Editing a nanobody against a Collimonas PAAR protein

The target was a PAAR motif-containing protein from Collimonas, possibly just one domain of it. The binder was a nanobody, numbered sequentially along its chain and not by an antibody scheme. All structures and binding calls here came from prediction, and none was measured.

Target: MVMRNWLCEPDKPETGGYILPNPAITVTVGNNIRAALIGSKAYCEACKSIGMIAKAGSPRRMNFMGEIALDHDILLCKCPKPPRMIATSTSTHQYDDMAQGAGIAPSATAAVSTLLTSAGSASPP

Starting nanobody: QVQLVESGGGLVQVGGSLRLSCVVSGSIDDLDILGWYRQAPGKRREMVADIFYGGRTKYAGSVKGRFTISRDNAKKTSYLQMNNVKPEDTGVYYCRLATLDDYWGQGTQVTVSS

Here is the predicted structure of the unmutated complex.
Amino acid sequence: MVMRNWLCEPDKPETGGYILPNPAITVTVGNNIRAALIGSKAYCEACKSIGMIAKAGSPRRMNFMGEIALDHDILLCKCPKPPRMIATSTSTHQYDDMAQGAGIAPSATAAVSTLLTSAGSASPP
Amino acid sequence: QVQLVESGGGLVQVGGSLRLSCVVSGSIDDLDILGWYRQAPGKRREMVADIFYGGRTKYAGSVKGRFTISRDNAKKTSYLQMNNVKPEDTGVYYCRLATLDDYWGQGTQVTVSS
Repeated sequence: MVMRNWLCEPDKPETGGYILPNPAITVTVGNNIRAALIGSKAYCEACKSIGMIAKAGSPRRMNFMGEIALDHDILLCKCPKPPRMIATSTSTHQYDDMAQGAGIAPSATAAVSTLLTSAGSASPP
Repeated sequence: QVQLVESGGGLVQVGGSLRLSCVVSGSIDDLDILGWYRQAPGKRREMVADIFYGGRTKYAGSVKGRFTISRDNAKKTSYLQMNNVKPEDTGVYYCRLATLDDYWGQGTQVTVSS
């Protein structure tokens, strides 16, 4: 059993940055701190791009208006290696994604698509 | 089809002021980050300022206190107010829209003369 903290809007990628506020999300932890969802946008300071928060570890998630993102989920920004999201806003809201019981390494990433090769040819002269 | 069009570039004296504008056109709803970047001859393009949808701003250290970025979400426009300009501010200024994709303007020349 590996408990992972809920990711919340004040939390950041390991590379710096922040999660973009989404006022439509009404799921909160203490003191009205808004939870982040899988698919939430975040800004990565290292590559200065916006990405979507995606699952690491098991696909199992708590679902209230969407799936709650967890500590060490990945940010699919333009970094060559997706940075990890670091959950520091709550220690009381946790979830076991059951990765260890399913034989999946905790925080394992899904296979990465090779679609990135088409983006580099559009640079201006 | 998304286009970014800069305006307001030109010649400005050292210590003077200039205001750049960037209008985003096309079918795009997500204006997450509007930014200004610049490139001097022989140098890499560098971030000057970013403004996020909610109004948070970030500045390069070399322009902080002198430049102000703002946005008008209804007009899909960002502005860069350049005050107390220095020769080092000379370059091509590019507007950027960053969302899940990146969009760039064609650039506008700013030349600081003594």

The site comprised target strand residues K41, Y43 and K48 through M52, and loop residues Y18, L20, P21, E45 and K78. At the start, the binder's CDR1 paired D30 and D32 with target K41 and set I33 against target Y43 and I50. In CDR2, F52 and R56 lay on target Y18, and K58 paired with target E45. In CDR3, R96 hydrogen-bonded to the backbone of target K48, L100 covered the target strand around G51, and D102 paired with target K78. Every edit was made in the binder, on the best design so far, called the working design.

Step 1 was D29S, G54V and A98V: a probable improvement. Positions 29 (CDR1) and 54 (CDR2) had no steady target contact before or after. In CDR3, A98 had grazed target I50, while valine packed against target S49 and I50. The pose shifted, bringing binder L31 onto target P21 and binder K58 against target E45, but costing D30 and D32 their salt bridges to target K41. No edit could be credited alone, and all three entered the working design.

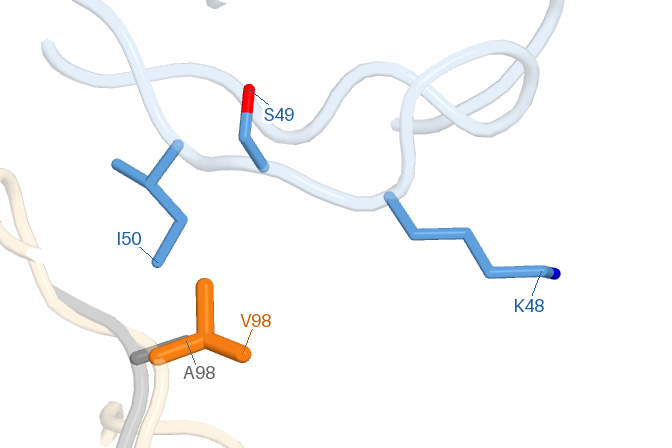
A98V beside target K48, S49 and I50, with the old side chain gray, the new one orange and target residues blue. The close-ups each come from a single predicted structure, whose polar contacts are dashed; the description keeps to bonds found in a majority of the models.

In step 2, the I33E, F52I, R96Y mutant was expected to bind far less avidly than the working design. The model could not place it with confidence. I33 and F52 had both packed on target Y43, and R96 had bonded to the target K48 backbone. A charge in a hydrophobic patch, a missing ring or a lost hydrogen bond could each have been responsible. The edits were dropped.

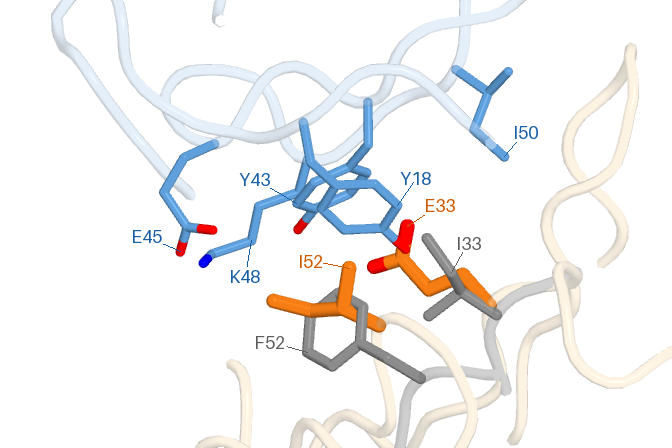
F52I and I33E, laid onto the earlier pose, near target Y18, Y43 and I50.

Judged against the working design, Y53I, R56Y and T99F in step 3 conferred greatly diminished predicted binding, with no reliable pose. In CDR2, Y53 had rested on target P21 and R56 had no steady partner at this stage, while T99 in CDR3 only brushed target I50. These modest contacts did not explain so large a loss, and none of the edits was kept.

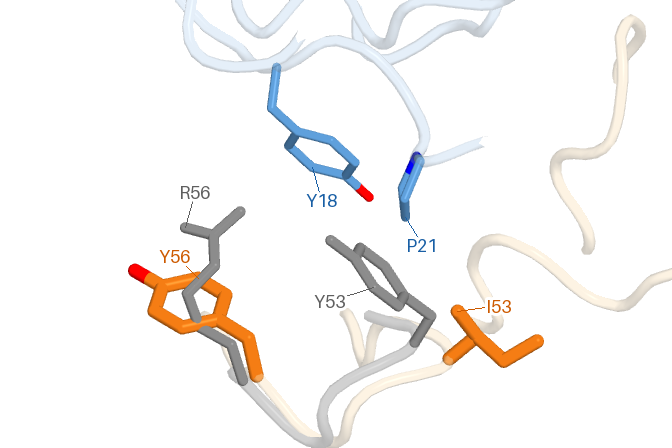
R56Y and Y53I, laid onto the earlier pose, near target Y18 and P21.

With F52Y, Y53R and K58L in step 4, the binder likely ranked far below the working design. Its placement was uncertain. F52 had lain against target Y18 and Y43, Y53 against target P21, and K58 had formed a salt bridge with target E45. Leucine cannot make that charge pair, and the other edits added polarity at packing positions, so blame could not be assigned.

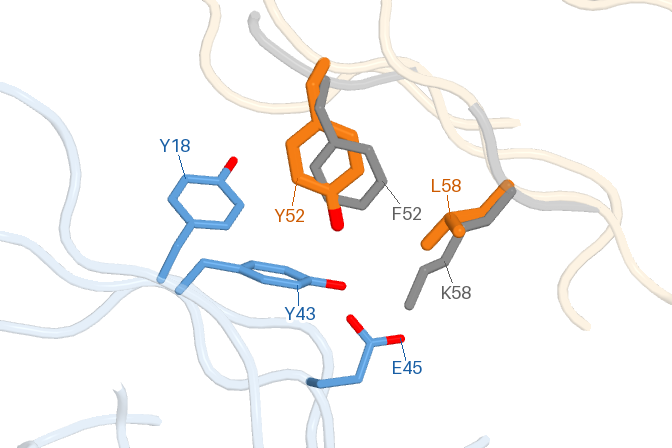
F52Y and K58L, laid onto the earlier pose, near target Y18, Y43 and E45.

After R56K and R96G in step 5, the binder was predicted to show a large loss in affinity, and no trustworthy complex emerged. R56K conserved charge at a position then without a steady contact. R96G removed the side chain that bonded to the target K48 backbone, making it the likelier, though unproven, cause. Both were discarded.

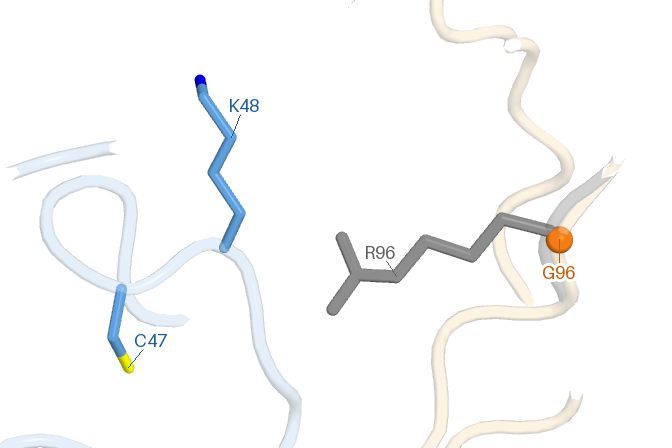
R96G, laid onto the earlier pose, near target C47 and K48.

In step 6, the sequence containing D50P bound far more loosely in the prediction and found no convincing pose. Binder D50, in CDR2, had only skimmed target Y43 and K48. Proline lacks a backbone NH and restricts the chain, so the aspartate may have mattered more for the local structure of the binding surface than for direct contact. It stayed.

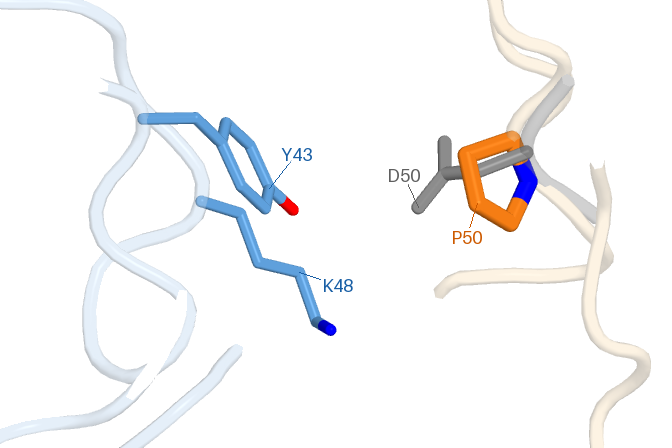
D50P, laid onto the earlier pose, near target Y43 and K48.

Step 7 was L31I, R96Q and D102S: a probable severe impairment, with no dependable pose. L31 in CDR1 had packed on target P21, R96 had bonded to the target K48 backbone, and D102 had paired with target K78. The edits reshaped a hydrophobic side chain and neutralized both CDR3 charges at once, so their effects could not be separated. All were rejected.

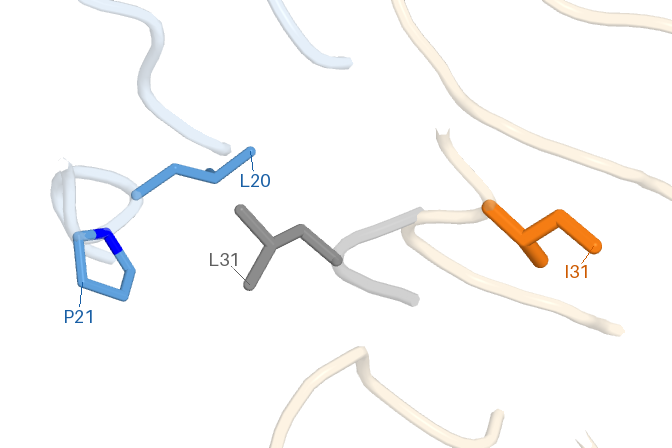
L31I, laid onto the earlier pose, near target L20 and P21.

In step 8, the D50Q, K58H, V98L mutant was expected to bind much less avidly than the working design. Q50 gained a hydrogen bond to target Y18, and position 98 moved from target S49 and I50 to Y43 and I50. Histidine, shorter than lysine and mostly neutral, lost the link to target E45. The pose shifted, restoring the salt bridge from D30 to target K41 but pulling F52 off target Y43 and L31 off target P21. The new contacts apparently did not repay the losses.

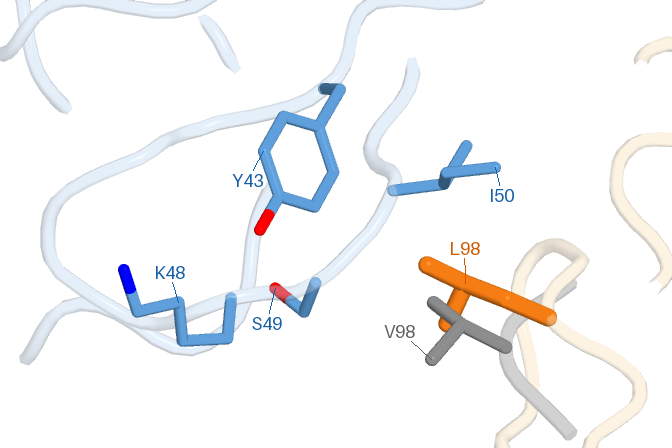
V98L among target Y43, K48, S49 and I50.

Judged against the working design, I33L and Y53L in step 9 conferred improved predicted binding. I33 had contacted target Y43 and I50, whereas leucine kept only Y43, and L53 gave up the tyrosine's contact with target P21. L31 also left that proline. However, D30 and D32 regained their salt bridges to target K41, and D32 again packed on target L20, suggesting that CDR1 was better seated. Both edits joined the working design.

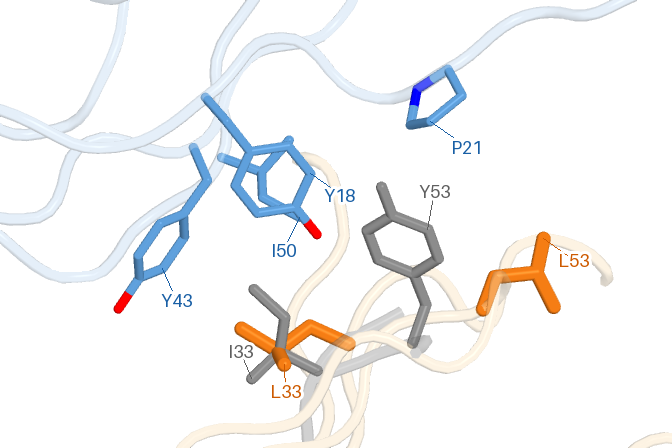
I33L and Y53L near target Y18, P21, Y43 and I50.

With D50N, F52M and R56D in step 10, the binder likely ranked far below the working design. N50 grazed target Y18 instead of Y43. M52 kept target Y18 but traded Y43 for P21, and D56 lost the packing that arginine had by then regained on target Y18. Binder V54 reached target P23, but the salt bridges to target E45 and K78 disappeared, as did L100's contact with target K41. The CDR2 edits seemed to unsettle the wider interface and were dropped.

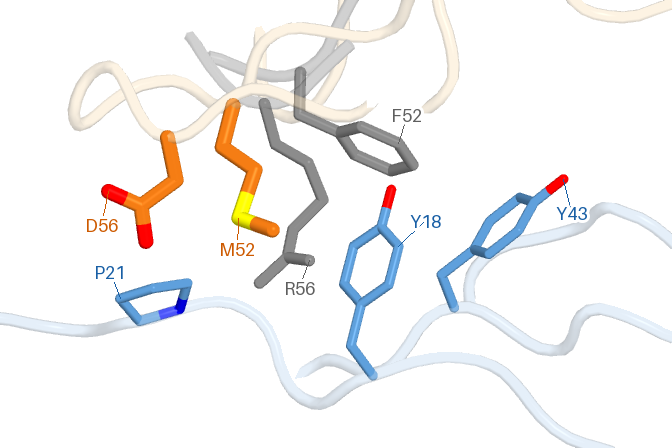
F52M and R56D near target Y18, P21 and Y43.

After R56I, T99V and L100V in step 11, the binder was predicted to show a steep loss in affinity and could not be confidently positioned. R56 had lain on target Y18, and T99 had brushed target I50. L100 had spanned target K41, I50, G51 and M52, where glycine leaves room for a binder side chain. Valine may have been too short to fill it, though that edit was not tested alone.

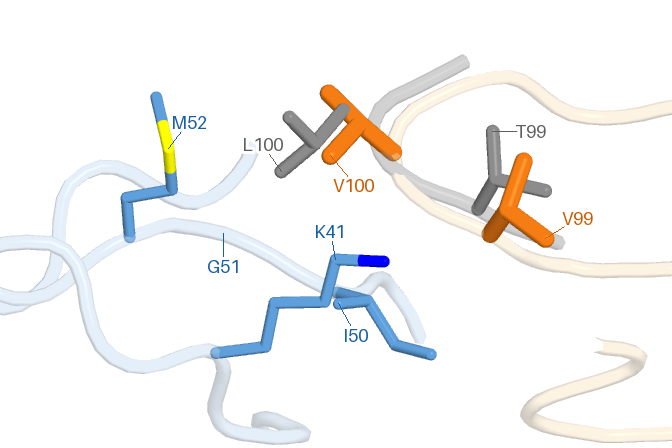
L100V and T99V, laid onto the earlier pose, near target K41, I50, G51 and M52.

In step 12, the sequence containing V98A bound more tightly in the prediction. This reversal gave up valine's packing on target S49 and I50 for a light touch on I50. A small side chain may let CDR3 settle closer, which would also fit the poor showing of the leucine variant. It hinted that step 1 had gained in spite of A98V. Alanine returned to the working design.

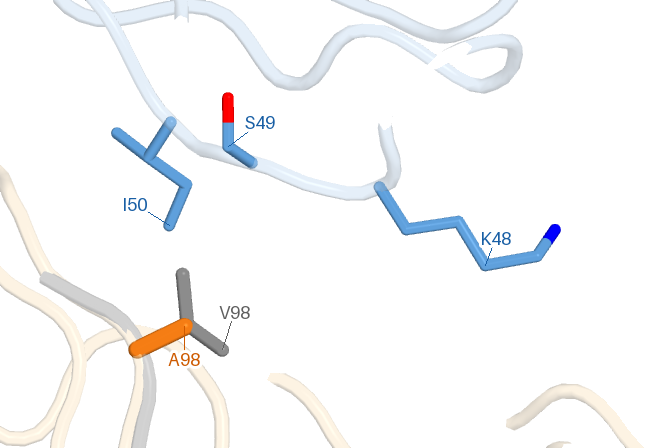
V98A beside target K48, S49 and I50.

Step 13 was L33W and F52V: a probable heavy impairment, without a credible pose. L33 and F52 had shared target Y43, with F52 also covering target Y18. Enlarging one and shrinking the other plausibly ruined the fit around these rings, although either edit might have sufficed. Neither was kept.

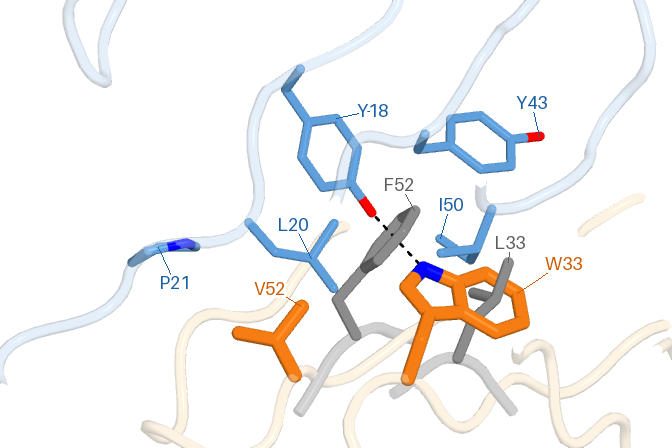
L33W and F52V, laid onto the earlier pose, near target Y18, Y43 and I50.

In step 14, the T99Y mutant was expected to bind far less avidly than the working design, and its pose was unresolved. Threonine had made only glancing contact with target I50. A large ring may not fit there, or threonine may help shape CDR3, which would suit every replacement tried at this position. T99 remained.

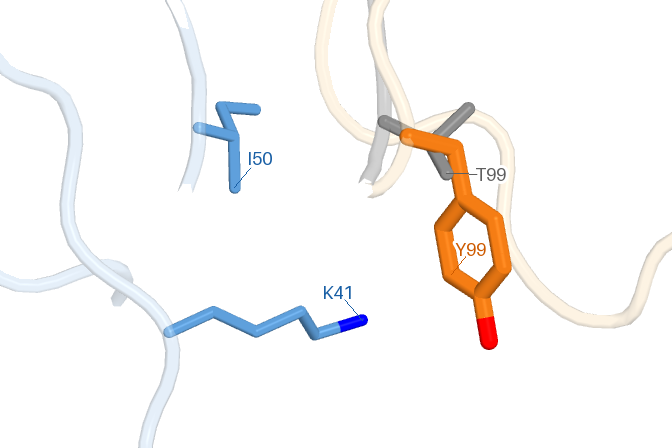
T99Y, laid onto the earlier pose, near target K41 and I50.

Judged against the working design, D32W in step 15 conferred sharply diminished predicted binding. Tryptophan still packed on target L20 and I50 and also lay against target K41, but it could not replace aspartate's salt bridge to that lysine. Binder D30 lost its bridge too. Charge pairing seemed to be worth more here than added hydrophobic surface, and D32 was retained.

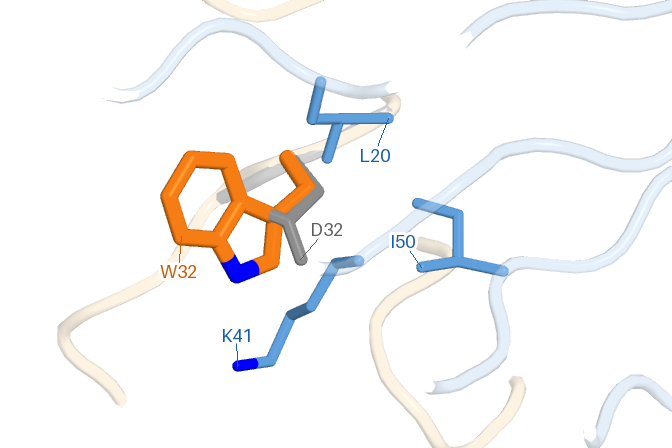
D32W near target L20, K41 and I50, with the old binder laid onto the new pose.

With D30K, K58H and R96K in step 16, the binder likely ranked well below the working design, by a wide margin. K30 put a like charge beside target K41 in place of a salt bridge, and H58 again failed to hold target E45. K96 merely grazed target K48, without arginine's backbone hydrogen bond. Each edit removed a polar link, so none could be singled out.

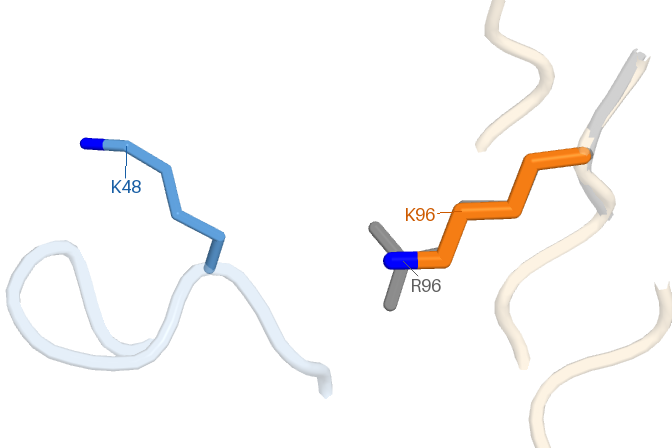
R96K beside target K48, with the old binder laid onto the new pose.

After L33I in step 17, the binder was predicted to show a large loss in affinity. Isoleucine kept target Y43 and regained target I50, so the contacts alone did not explain the drop. Its branch close to the backbone may seat CDR1 less well. This isolated reversal pointed to I33L as an important part of step 9, and leucine stayed.

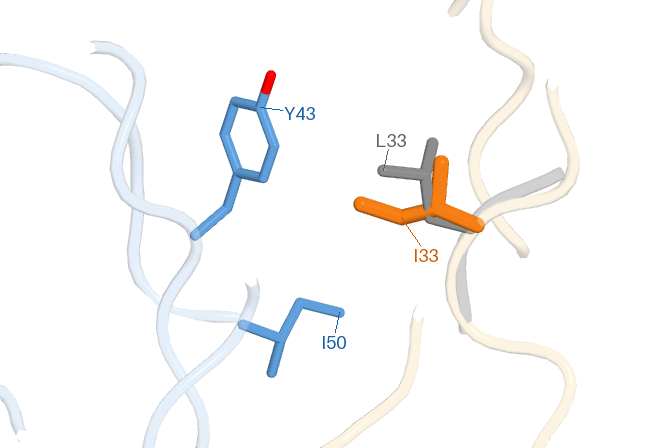
L33I beside target Y43 and I50.

In step 18, the sequence containing V54S bound with about unchanged tightness in the prediction. Valine had by now come to rest on target P21, and serine did the same. The contact apparently did not require a hydrophobic side chain. The working design kept V54.

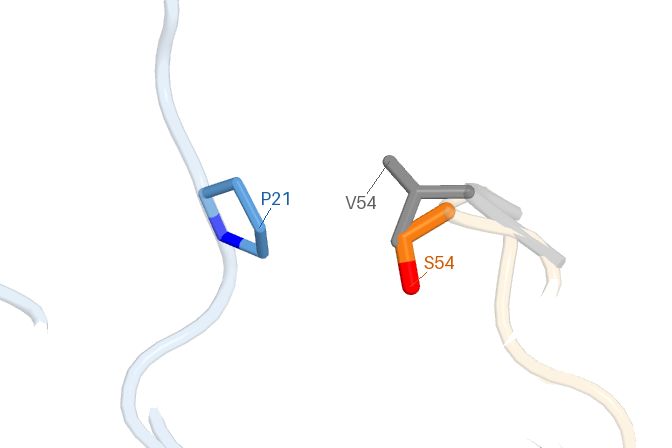
V54S beside target P21.

Step 19 was D32E and T99N: a probable impairment. Glutamate preserved the charge and the packing on target L20 and I50 but lost the salt bridge to target K41, perhaps because its extra length misplaced the carboxylate. N99 replaced threonine's faint contact with target I50 by a hydrogen bond to target K41, which apparently did not compensate. Neither edit was adopted.

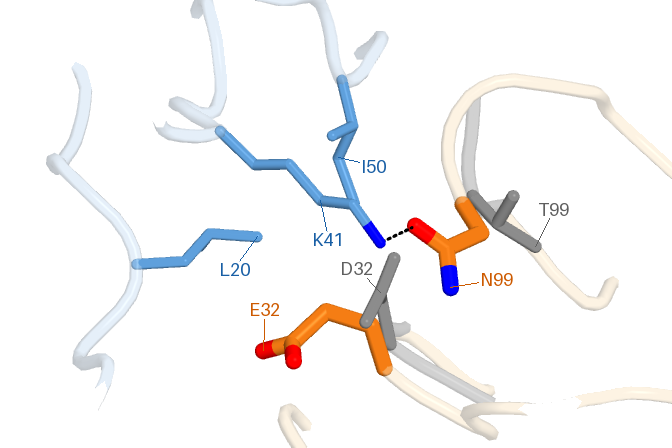
D32E and T99N near target L20, K41 and I50.

The best design was the one from step 12, carrying D29S, I33L, Y53L and G54V. It was predicted to bind far better than the start, with moderate confidence in its interface.

Final nanobody: QVQLVESGGGLVQVGGSLRLSCVVSGSISDLDLLGWYRQAPGKRREMVADIFLVGRTKYAGSVKGRFTISRDNAKKTSYLQMNNVKPEDTGVYYCRLATLDDYWGQGTQVTVSS

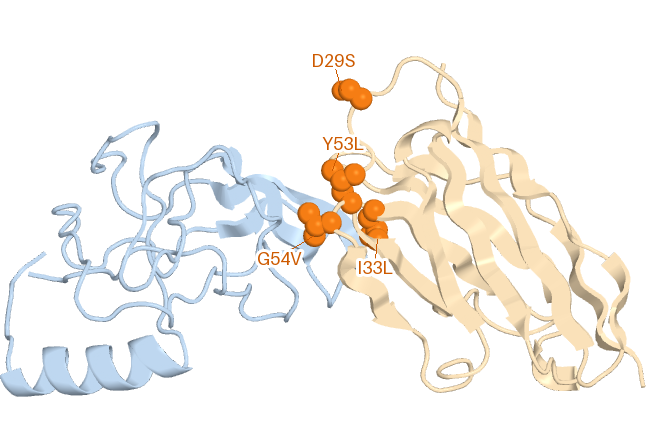
The final complex, with the target pale blue, the binder pale orange and side chains that differ from the start as orange spheres.

Against this target, the predictions favored aspartates at binder positions 30 and 32 to pair with target K41, and leucine rather than isoleucine at 33 against target Y43. The best design also kept F52 across target Y18 and Y43, R56 on target Y18, K58 paired with target E45, R96 bonded to the target K48 backbone, and L100 over target K41 and I50 through M52. Support for those five, and for D30, was less direct because they were changed only alongside other residues.

At the margins, the predictions preferred small alanine at binder position 98 and accepted valine or serine at 54. They disfavored proline at 50, tryptophan at 32, tyrosine at 99, and sets of edits that broke the polar links. Extra contact often came with weaker predicted binding, so the favored side chains were those that fitted while leaving the salt bridges and aromatic packing in place.